The starting design was a helical minibinder of 80 residues, modelled against a SnoaL-like domain-containing protein from Micromonosporaceae. Its second helix lay across the target's helices and strands and reached the neighbouring loops, with its first helix alongside.

Target sequence: MKAAVGAYRGMWDAYMRVLVAPDPDSPELARYATADALQTLRNGVRQVRDQGLKGEGKFVLSPHVTELAPASTPTKIEIKDCVNTAKSRIVRASPGPAYSDKPGGPSLCLATVERQTDGSWKVTSFGLHEVGTCA

Starting design: GKEDLKEKLKGLLKFVEKEGLINFILFRRTIPFMREELGAEDEDVKKAIEDGQEFMKSPKNPEKKEKAIKILKKLIKRLE

This is the structural model for those sequences.
Amino acid sequence: MKAAVGAYRGMWDAYMRVLVAPDPDSPELARYATADALQTLRNGVRQVRDQGLKGEGKFVLSPHVTELAPASTPTKIEIKDCVNTAKSRIVRASPGPAYSDKPGGPSLCLATVERQTDGSWKVTSFGLHEVGTCA
Amino acid sequence: GKEDLKEKLKGLLKFVEKEGLINFILFRRTIPFMREELGAEDEDVKKAIEDGQEFMKSPKNPEKKEKAIKILKKLIKRLE
């Protein structure tokens, strides 16, 4: 399952890179995400750009696989992760009203990663919860 | 302050009305401001968090979209 977990990590890395100069149409977002996950990423980047904001920093990930389907030759995995957003920020990209932000921290993420017809793995859905939810 | 929270909530509302989605990035960053300015045990704050999260889970569900819009508008009105 290294490839599937790698796709999950790749998704967040691509997201953070794209958010620095936010471009919701960046092909990097589709490299490791598809379906609902890709739409979620594009819409998140779009709003950040539309509000004149950008991202900085990185997420620290600690994902583990909680389910395989089917168990013996999986085409789908479920990931539970504690995404630590403490070293990331949302800031103003251009002149305008200040955007106040609070420190990030450990945040629960549940994700589904699916094998594509070409053999690659992509995240198909995820939910990133609020800070403090990694119980 | 309360004016900063009001502006954040207006941004979320505009995006929901324009795109039909709640933003997983900015919504989650607005939550601590809702708790700080209106109270963590405030029933409207708890409803806004729950309805927003439910809408993010089911972005094509028109009833959940309507609930998220309604509670965002209510919070904005409370801050006016």

On the binder's second helix, F24, I25 and L26 met a largely hydrophobic patch, while R29, R35 and E36 formed salt bridges with the target's loops. Structures and outcomes alike were computed rather than measured, with each effect inferred by comparing predicted interfaces. Every trial mutated the working design, meaning the best binder up to that point.

Trial 1 made D4F and K8Y in the first helix, and the variant ranked far worse. The binder's D4 had hydrogen-bonded to the target's S100, and K8 to that residue's backbone. With both made aromatic, the binder could not be placed reliably, perhaps because this loop needed small or flexible polar partners.

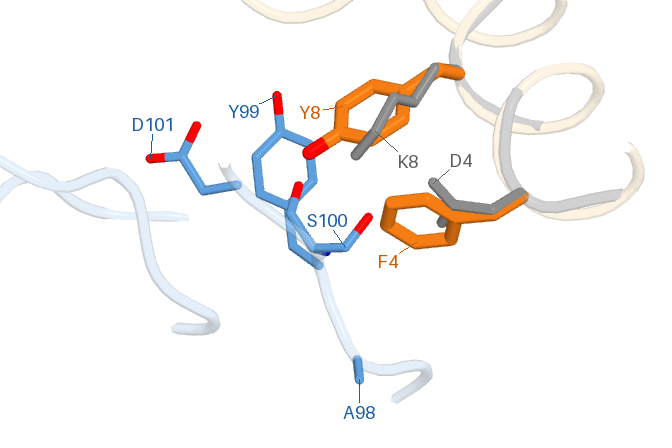
D4F and K8Y laid onto the earlier pose near target Y99 and S100, with old side chains gray, new ones orange and target residues blue. These views use one predicted model apiece and draw its polar contacts as dashes; only those that persist from model to model count as bonds in the text.

Trial 2 paired D4S with R29E, and predicted affinity was far lower. The binder's R29 had formed a salt bridge with the target's D101, hydrogen-bonded to S88 and packed on I90. No dependable pose emerged. Glutamate would be expected to repel D101, though altering D4's link to target S100 may also have mattered.

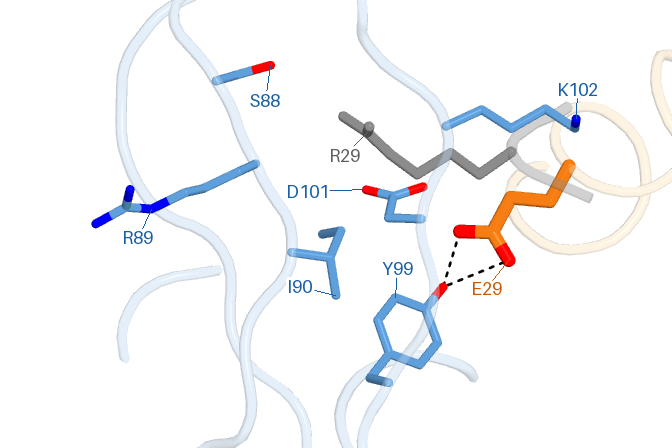
R29E beside target S88, I90 and D101.

In trial 3, F15M and R28M together ranked worse. The binder's F15, in the first helix, had rested on target N43 and Q47. Its R28, in the second, had lain against target L128 and hydrogen-bonded to S107 and the H129 backbone. Methionine cannot replace those bonds, but the pose was uncertain and neither mutation could be singled out.

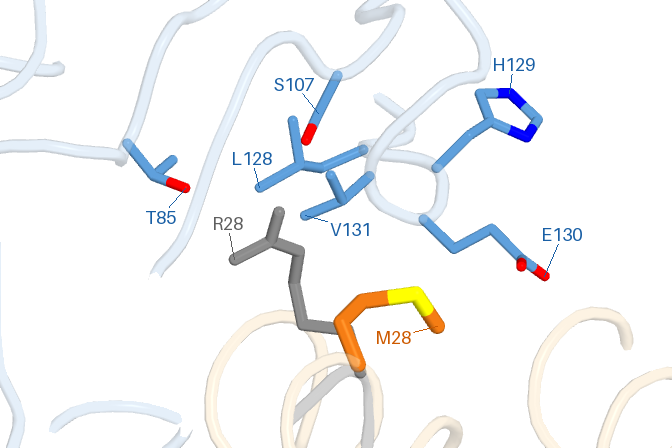
R28M near target S107, L128 and H129.

Trial 4 tried N23G, in the loop leading into the second helix, and it was predicted to bind better. Asparagine had packed against and hydrogen-bonded to the target's Q47, whereas glycine only grazed it. The binder's F15 lost contact with target N43, but its G11 and L26 backbones gained hydrogen bonds to target Q51 and Q47 respectively, and L26 now packed on Q51. Removing the side chain may have let the binder settle more snugly. N23G entered the working design.

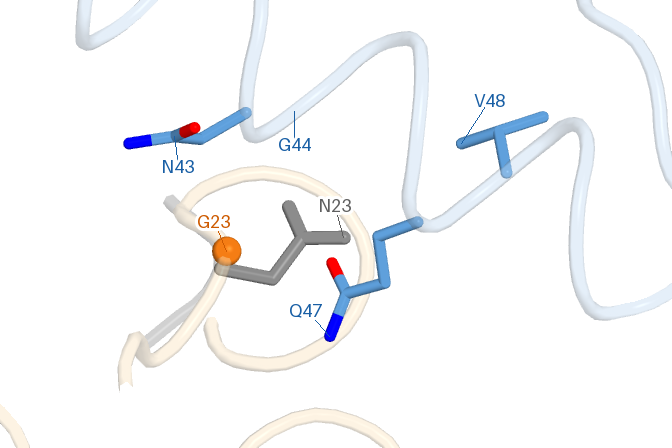
N23G facing target N43, G44 and Q47.

Trial 5 introduced R28E alone, which was predicted to be very harmful. Arginine's bonds to target S107 and H129 disappeared, and the new carboxylate sat close to the target's E130. The binder's I25 also came away from target Y15, L19 and G44. Repulsion at position 28 probably disturbed the packing nearby.

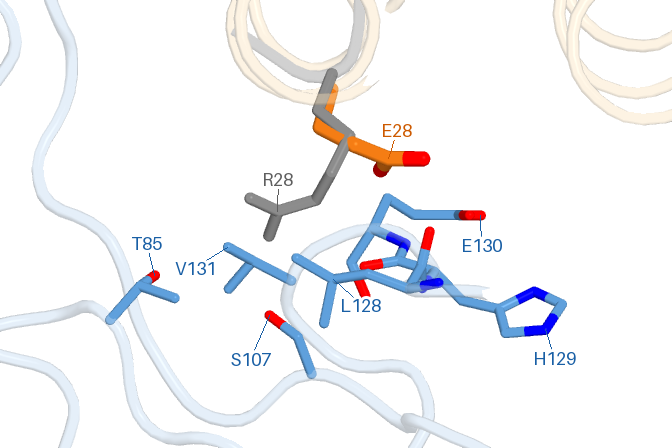
R28E among target S107, H129 and E130.

Trial 6 combined K8S and L26Q, and ranked far worse. The binder's K8 had been packing on target Y99 and bonding to S100, while L26 nestled among target Q47, V48, Q51, L53 and I90. The variant's placement was unreliable. Serine has little reach and glutamine is polar for such a greasy site, so either could have been responsible.

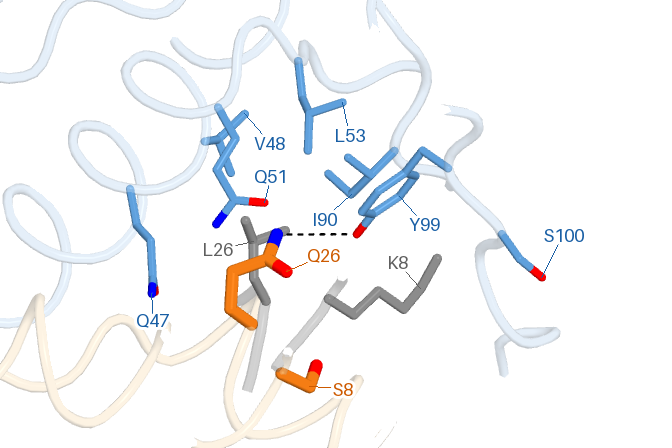
L26Q and K8S with target V48, L53, Y99 and S100.

With E19Q and R28N in trial 7, predicted affinity was higher. In the first helix, E19 had touched target R46 but lay near the like-charged D50; glutamine removed that charge and hardly met either. N28 traded arginine's contacts for a hydrogen bond to the target's L128 backbone. The binder's G23 backbone now bonded to target Q47, and R29 to the S88 backbone, while the G11 and L26 backbone bonds from trial 4 lapsed. Less repulsion and a compact polar residue at 28 could both have helped, and both mutations were kept.

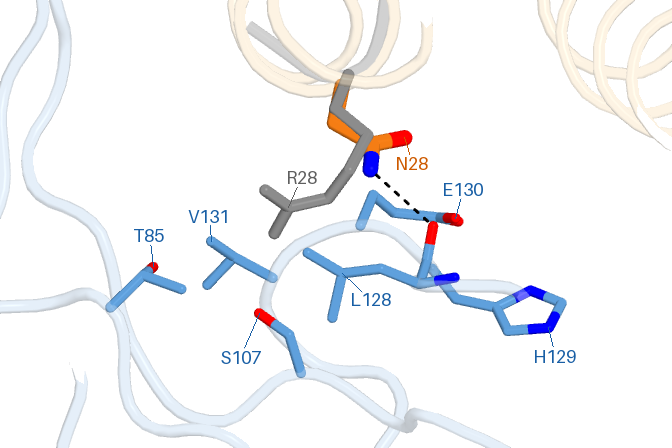
R28N next to target L128, H129 and E130.

Trial 8 restored two original residues through G23N and N28R, and was predicted to bind far worse. Both regained their earlier contacts, but the binder's F24 left target G44 and R29 lost its bond to the S88 backbone. Since E19Q was still present, it apparently could not sustain the gains by itself.

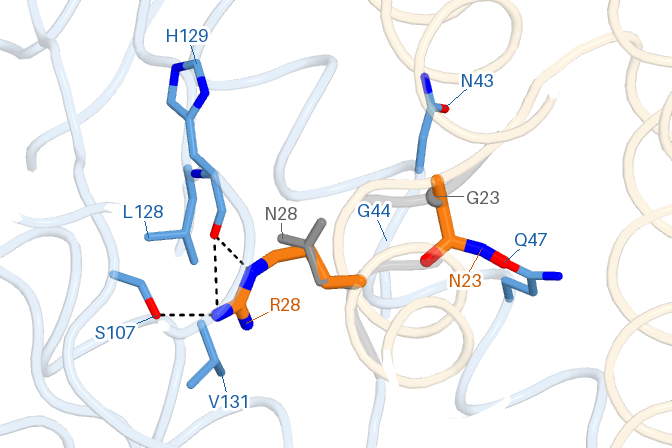
G23N and N28R with target Q47, S107 and H129.

Trial 9 changed the first helix with G11N and F15E, and ranked better. Like the glycine before it, N11 only brushed target Q51. F15 had been lying on target R46 and Q47, whereas E15 lay on Q47 and D50, despite sharing the latter's charge. Elsewhere, binder L21 reached target R46, and N28 added packing on E130 and a bond to the H129 backbone, while binder K8, I25 and E36 each lost some packing. The mutated residues' own contacts did not explain the gain. Both were carried forward.

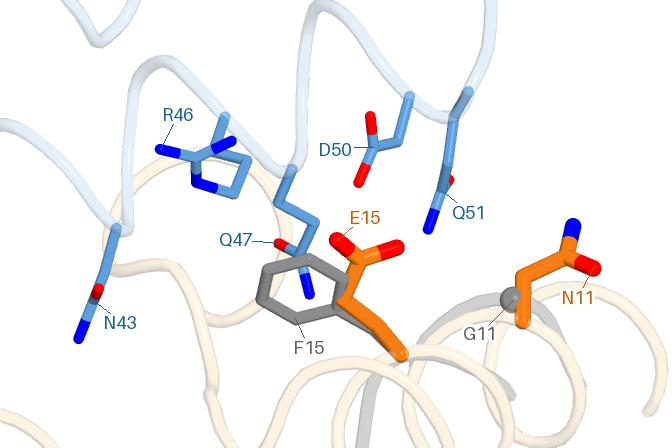
G11N and F15E opposite target Q47, D50 and Q51.

In trial 10, F24S and N28W were predicted to be very harmful as a pair. The binder's F24 had filled a pocket lined by target W12, Y15, T40, L41, G44, F126 and L128. Serine abandoned it and bonded to target Q47, which lost its bond to the binder's G23 backbone. W28 kept the bond to the target's L128 backbone but not to H129, and binder Q53 lost its own bond to L128. The emptied pocket was the likelier cause, though it was not tested separately.

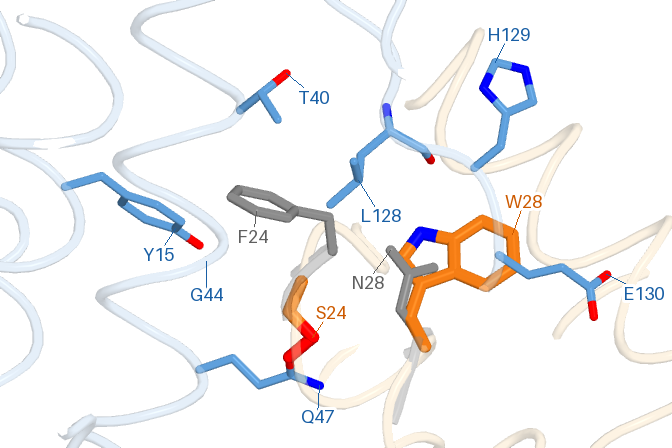
F24S and N28W with target Y15, Q47, L128 and E130.

Trial 11 shortened two second-helix side chains with L26A and E36S, and predicted affinity was much lower. No trustworthy pose was found. Alanine could hardly fill leucine's place against target V48, L53 and I90, and serine could not preserve E36's salt bridge to target K102.

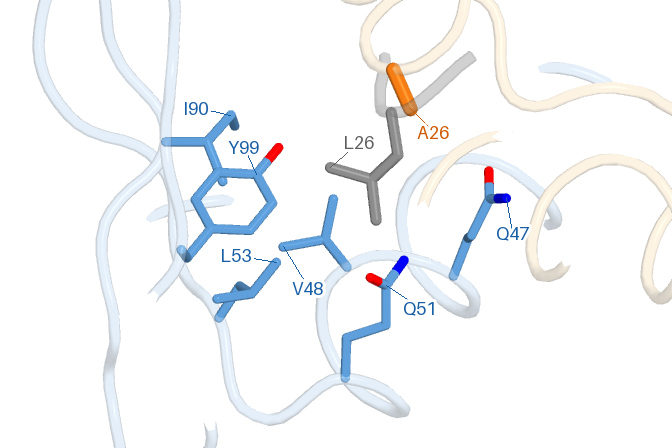
L26A facing target V48, L53 and I90.

Trial 12, with P32W and Q53L, ranked far worse. The binder's P32 had sat against target K102, and its Q53, in the third helix, had touched target H129 and bonded to the L128 backbone. How the variant docked was unclear. Tryptophan may have crowded the loop, and a leucine side chain cannot hydrogen-bond.

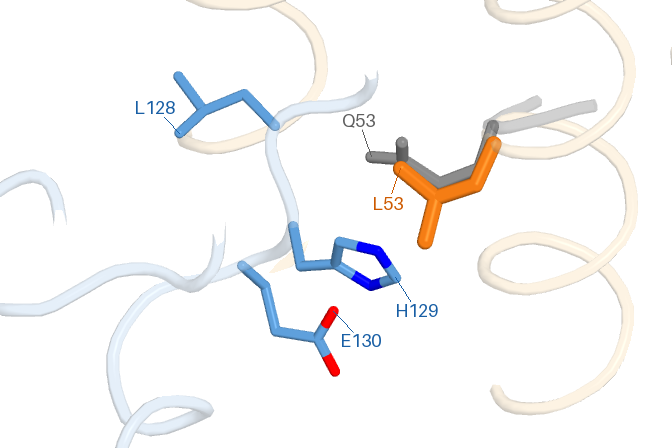
Q53L near target L128, H129 and E130.

Trial 13 brought in L26W and N28E, and the binder was predicted to bind much worse. Again there was no credible pose. Tryptophan may have been too large for leucine's site by target V48 and L53. Glutamate replaced the amide that bonded to the target's L128 and H129 backbones and, as in trial 5, may have been repelled by E130.

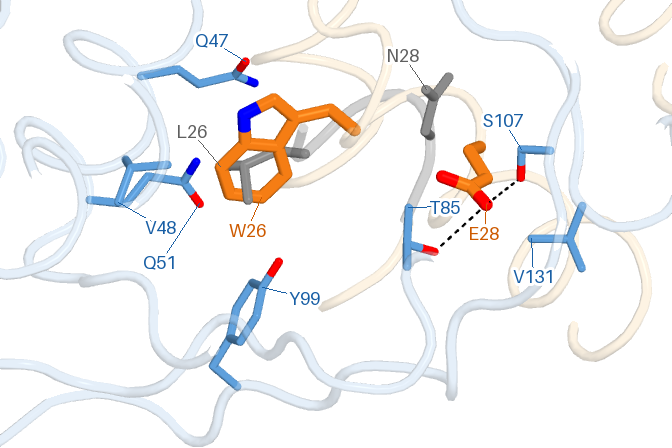
L26W and N28E with target Q47, V48, S107 and V131.

Trial 14 made K10E and I25Q, which were predicted to be helpful together. Position 10, in the first helix, had no lasting contact with the target either way. Q25 retained isoleucine's packing on target Y15 and I90 and added a hydrogen bond to Y15. That bond was the most visible explanation, although a charge effect from K10E could not be excluded. Both joined the working design.

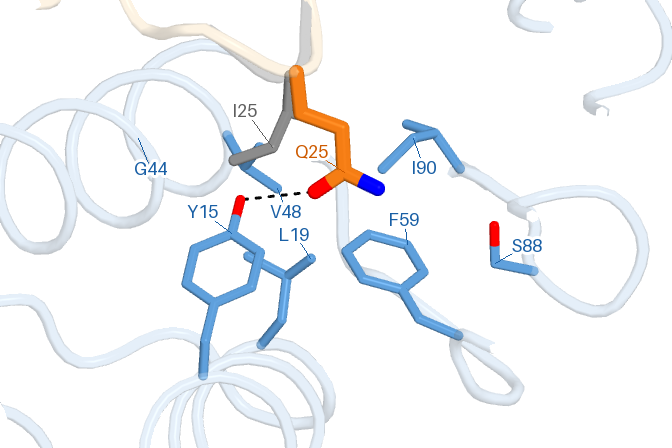
I25Q between target Y15 and I90.

Trial 15 tested P59S, in the loop after the third helix, and it ranked about the same. Proline had rested on target D36 and Q39, while serine made no consistent contact. Binder N11 gained packing on target Q51, but binder L21, Q53 and M56 lost contacts with target R46, H129 and T40 respectively. This edge of the interface seemed tolerant, and the working design kept proline.

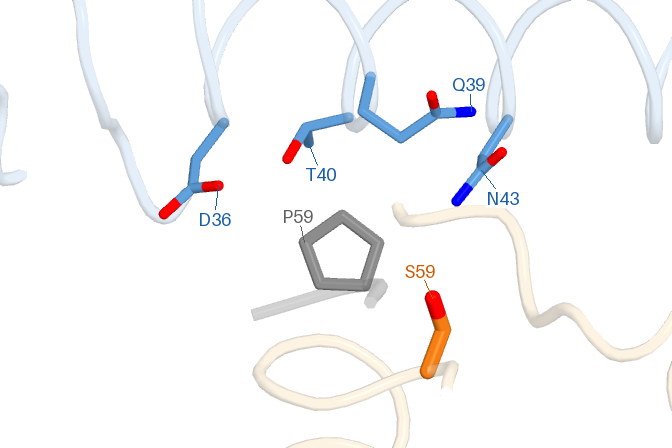
P59S beside target D36 and Q39.

Trial 16 paired L26F with P32A, and predicted affinity was lower. F26 still touched target Q47 but gave up V48, Q51, L53 and I90 for Y99. A32 stayed against target K102, as proline had, while binder R29 lost its hydrogen bond to target S88. The ring probably fitted leucine's site poorly, though P32A may have contributed.

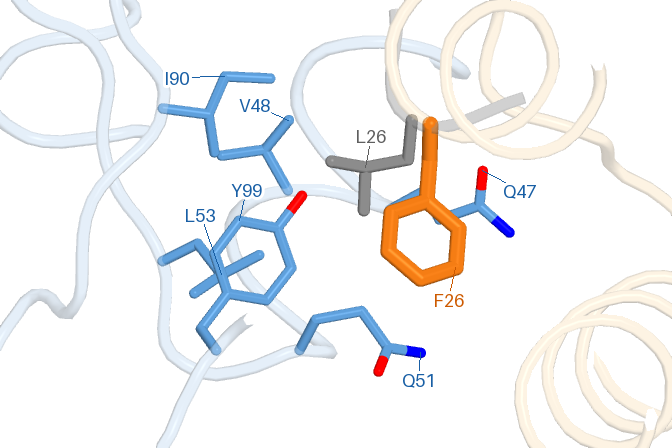
L26F near target Q47, L53 and Y99.

The best design overall was the one from trial 14, carrying K10E, G11N, F15E, E19Q, N23G, I25Q and R28N. It ranked far better than the start, and its predicted interface was confident.

Final design: GKEDLKEKLENLLKEVEKQGLIGFQLFNRTIPFMREELGAEDEDVKKAIEDGQEFMKSPKNPEKKEKAIKILKKLIKRLE

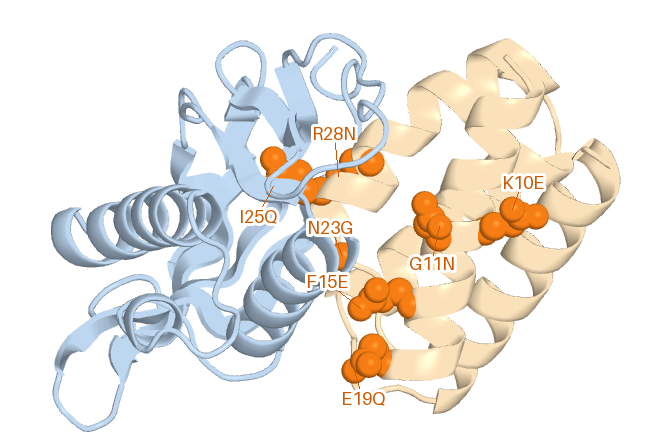
The final complex, with the target pale blue, the binder pale orange and the side chains that differ from the start as orange spheres.

For this target, the predictions favored an interface carried by the binder's second helix and the loop entering it. They favored glycine at 23 against target Q47, phenylalanine at 24 in the aromatic pocket, and leucine at 26 against target V48, L53 and I90. Amides suited positions 25 and 28, with glutamine bonding to target Y15 and asparagine to the L128 and H129 backbones. Around this core, the favored designs kept R29, R35 and E36 opposite target D101, E130 and K102, and polar D4 and K8 at target S100.

The clearest thing to avoid was a negative charge at binder position 28, beside target E130. On the weaker evidence of paired mutations, the predictions also disfavored an acid at 29, a small polar residue at 24, aromatics at 4 and 8, bulk at 32 combined with loss of the amide at 53, and a smaller, larger or more polar replacement for leucine at 26.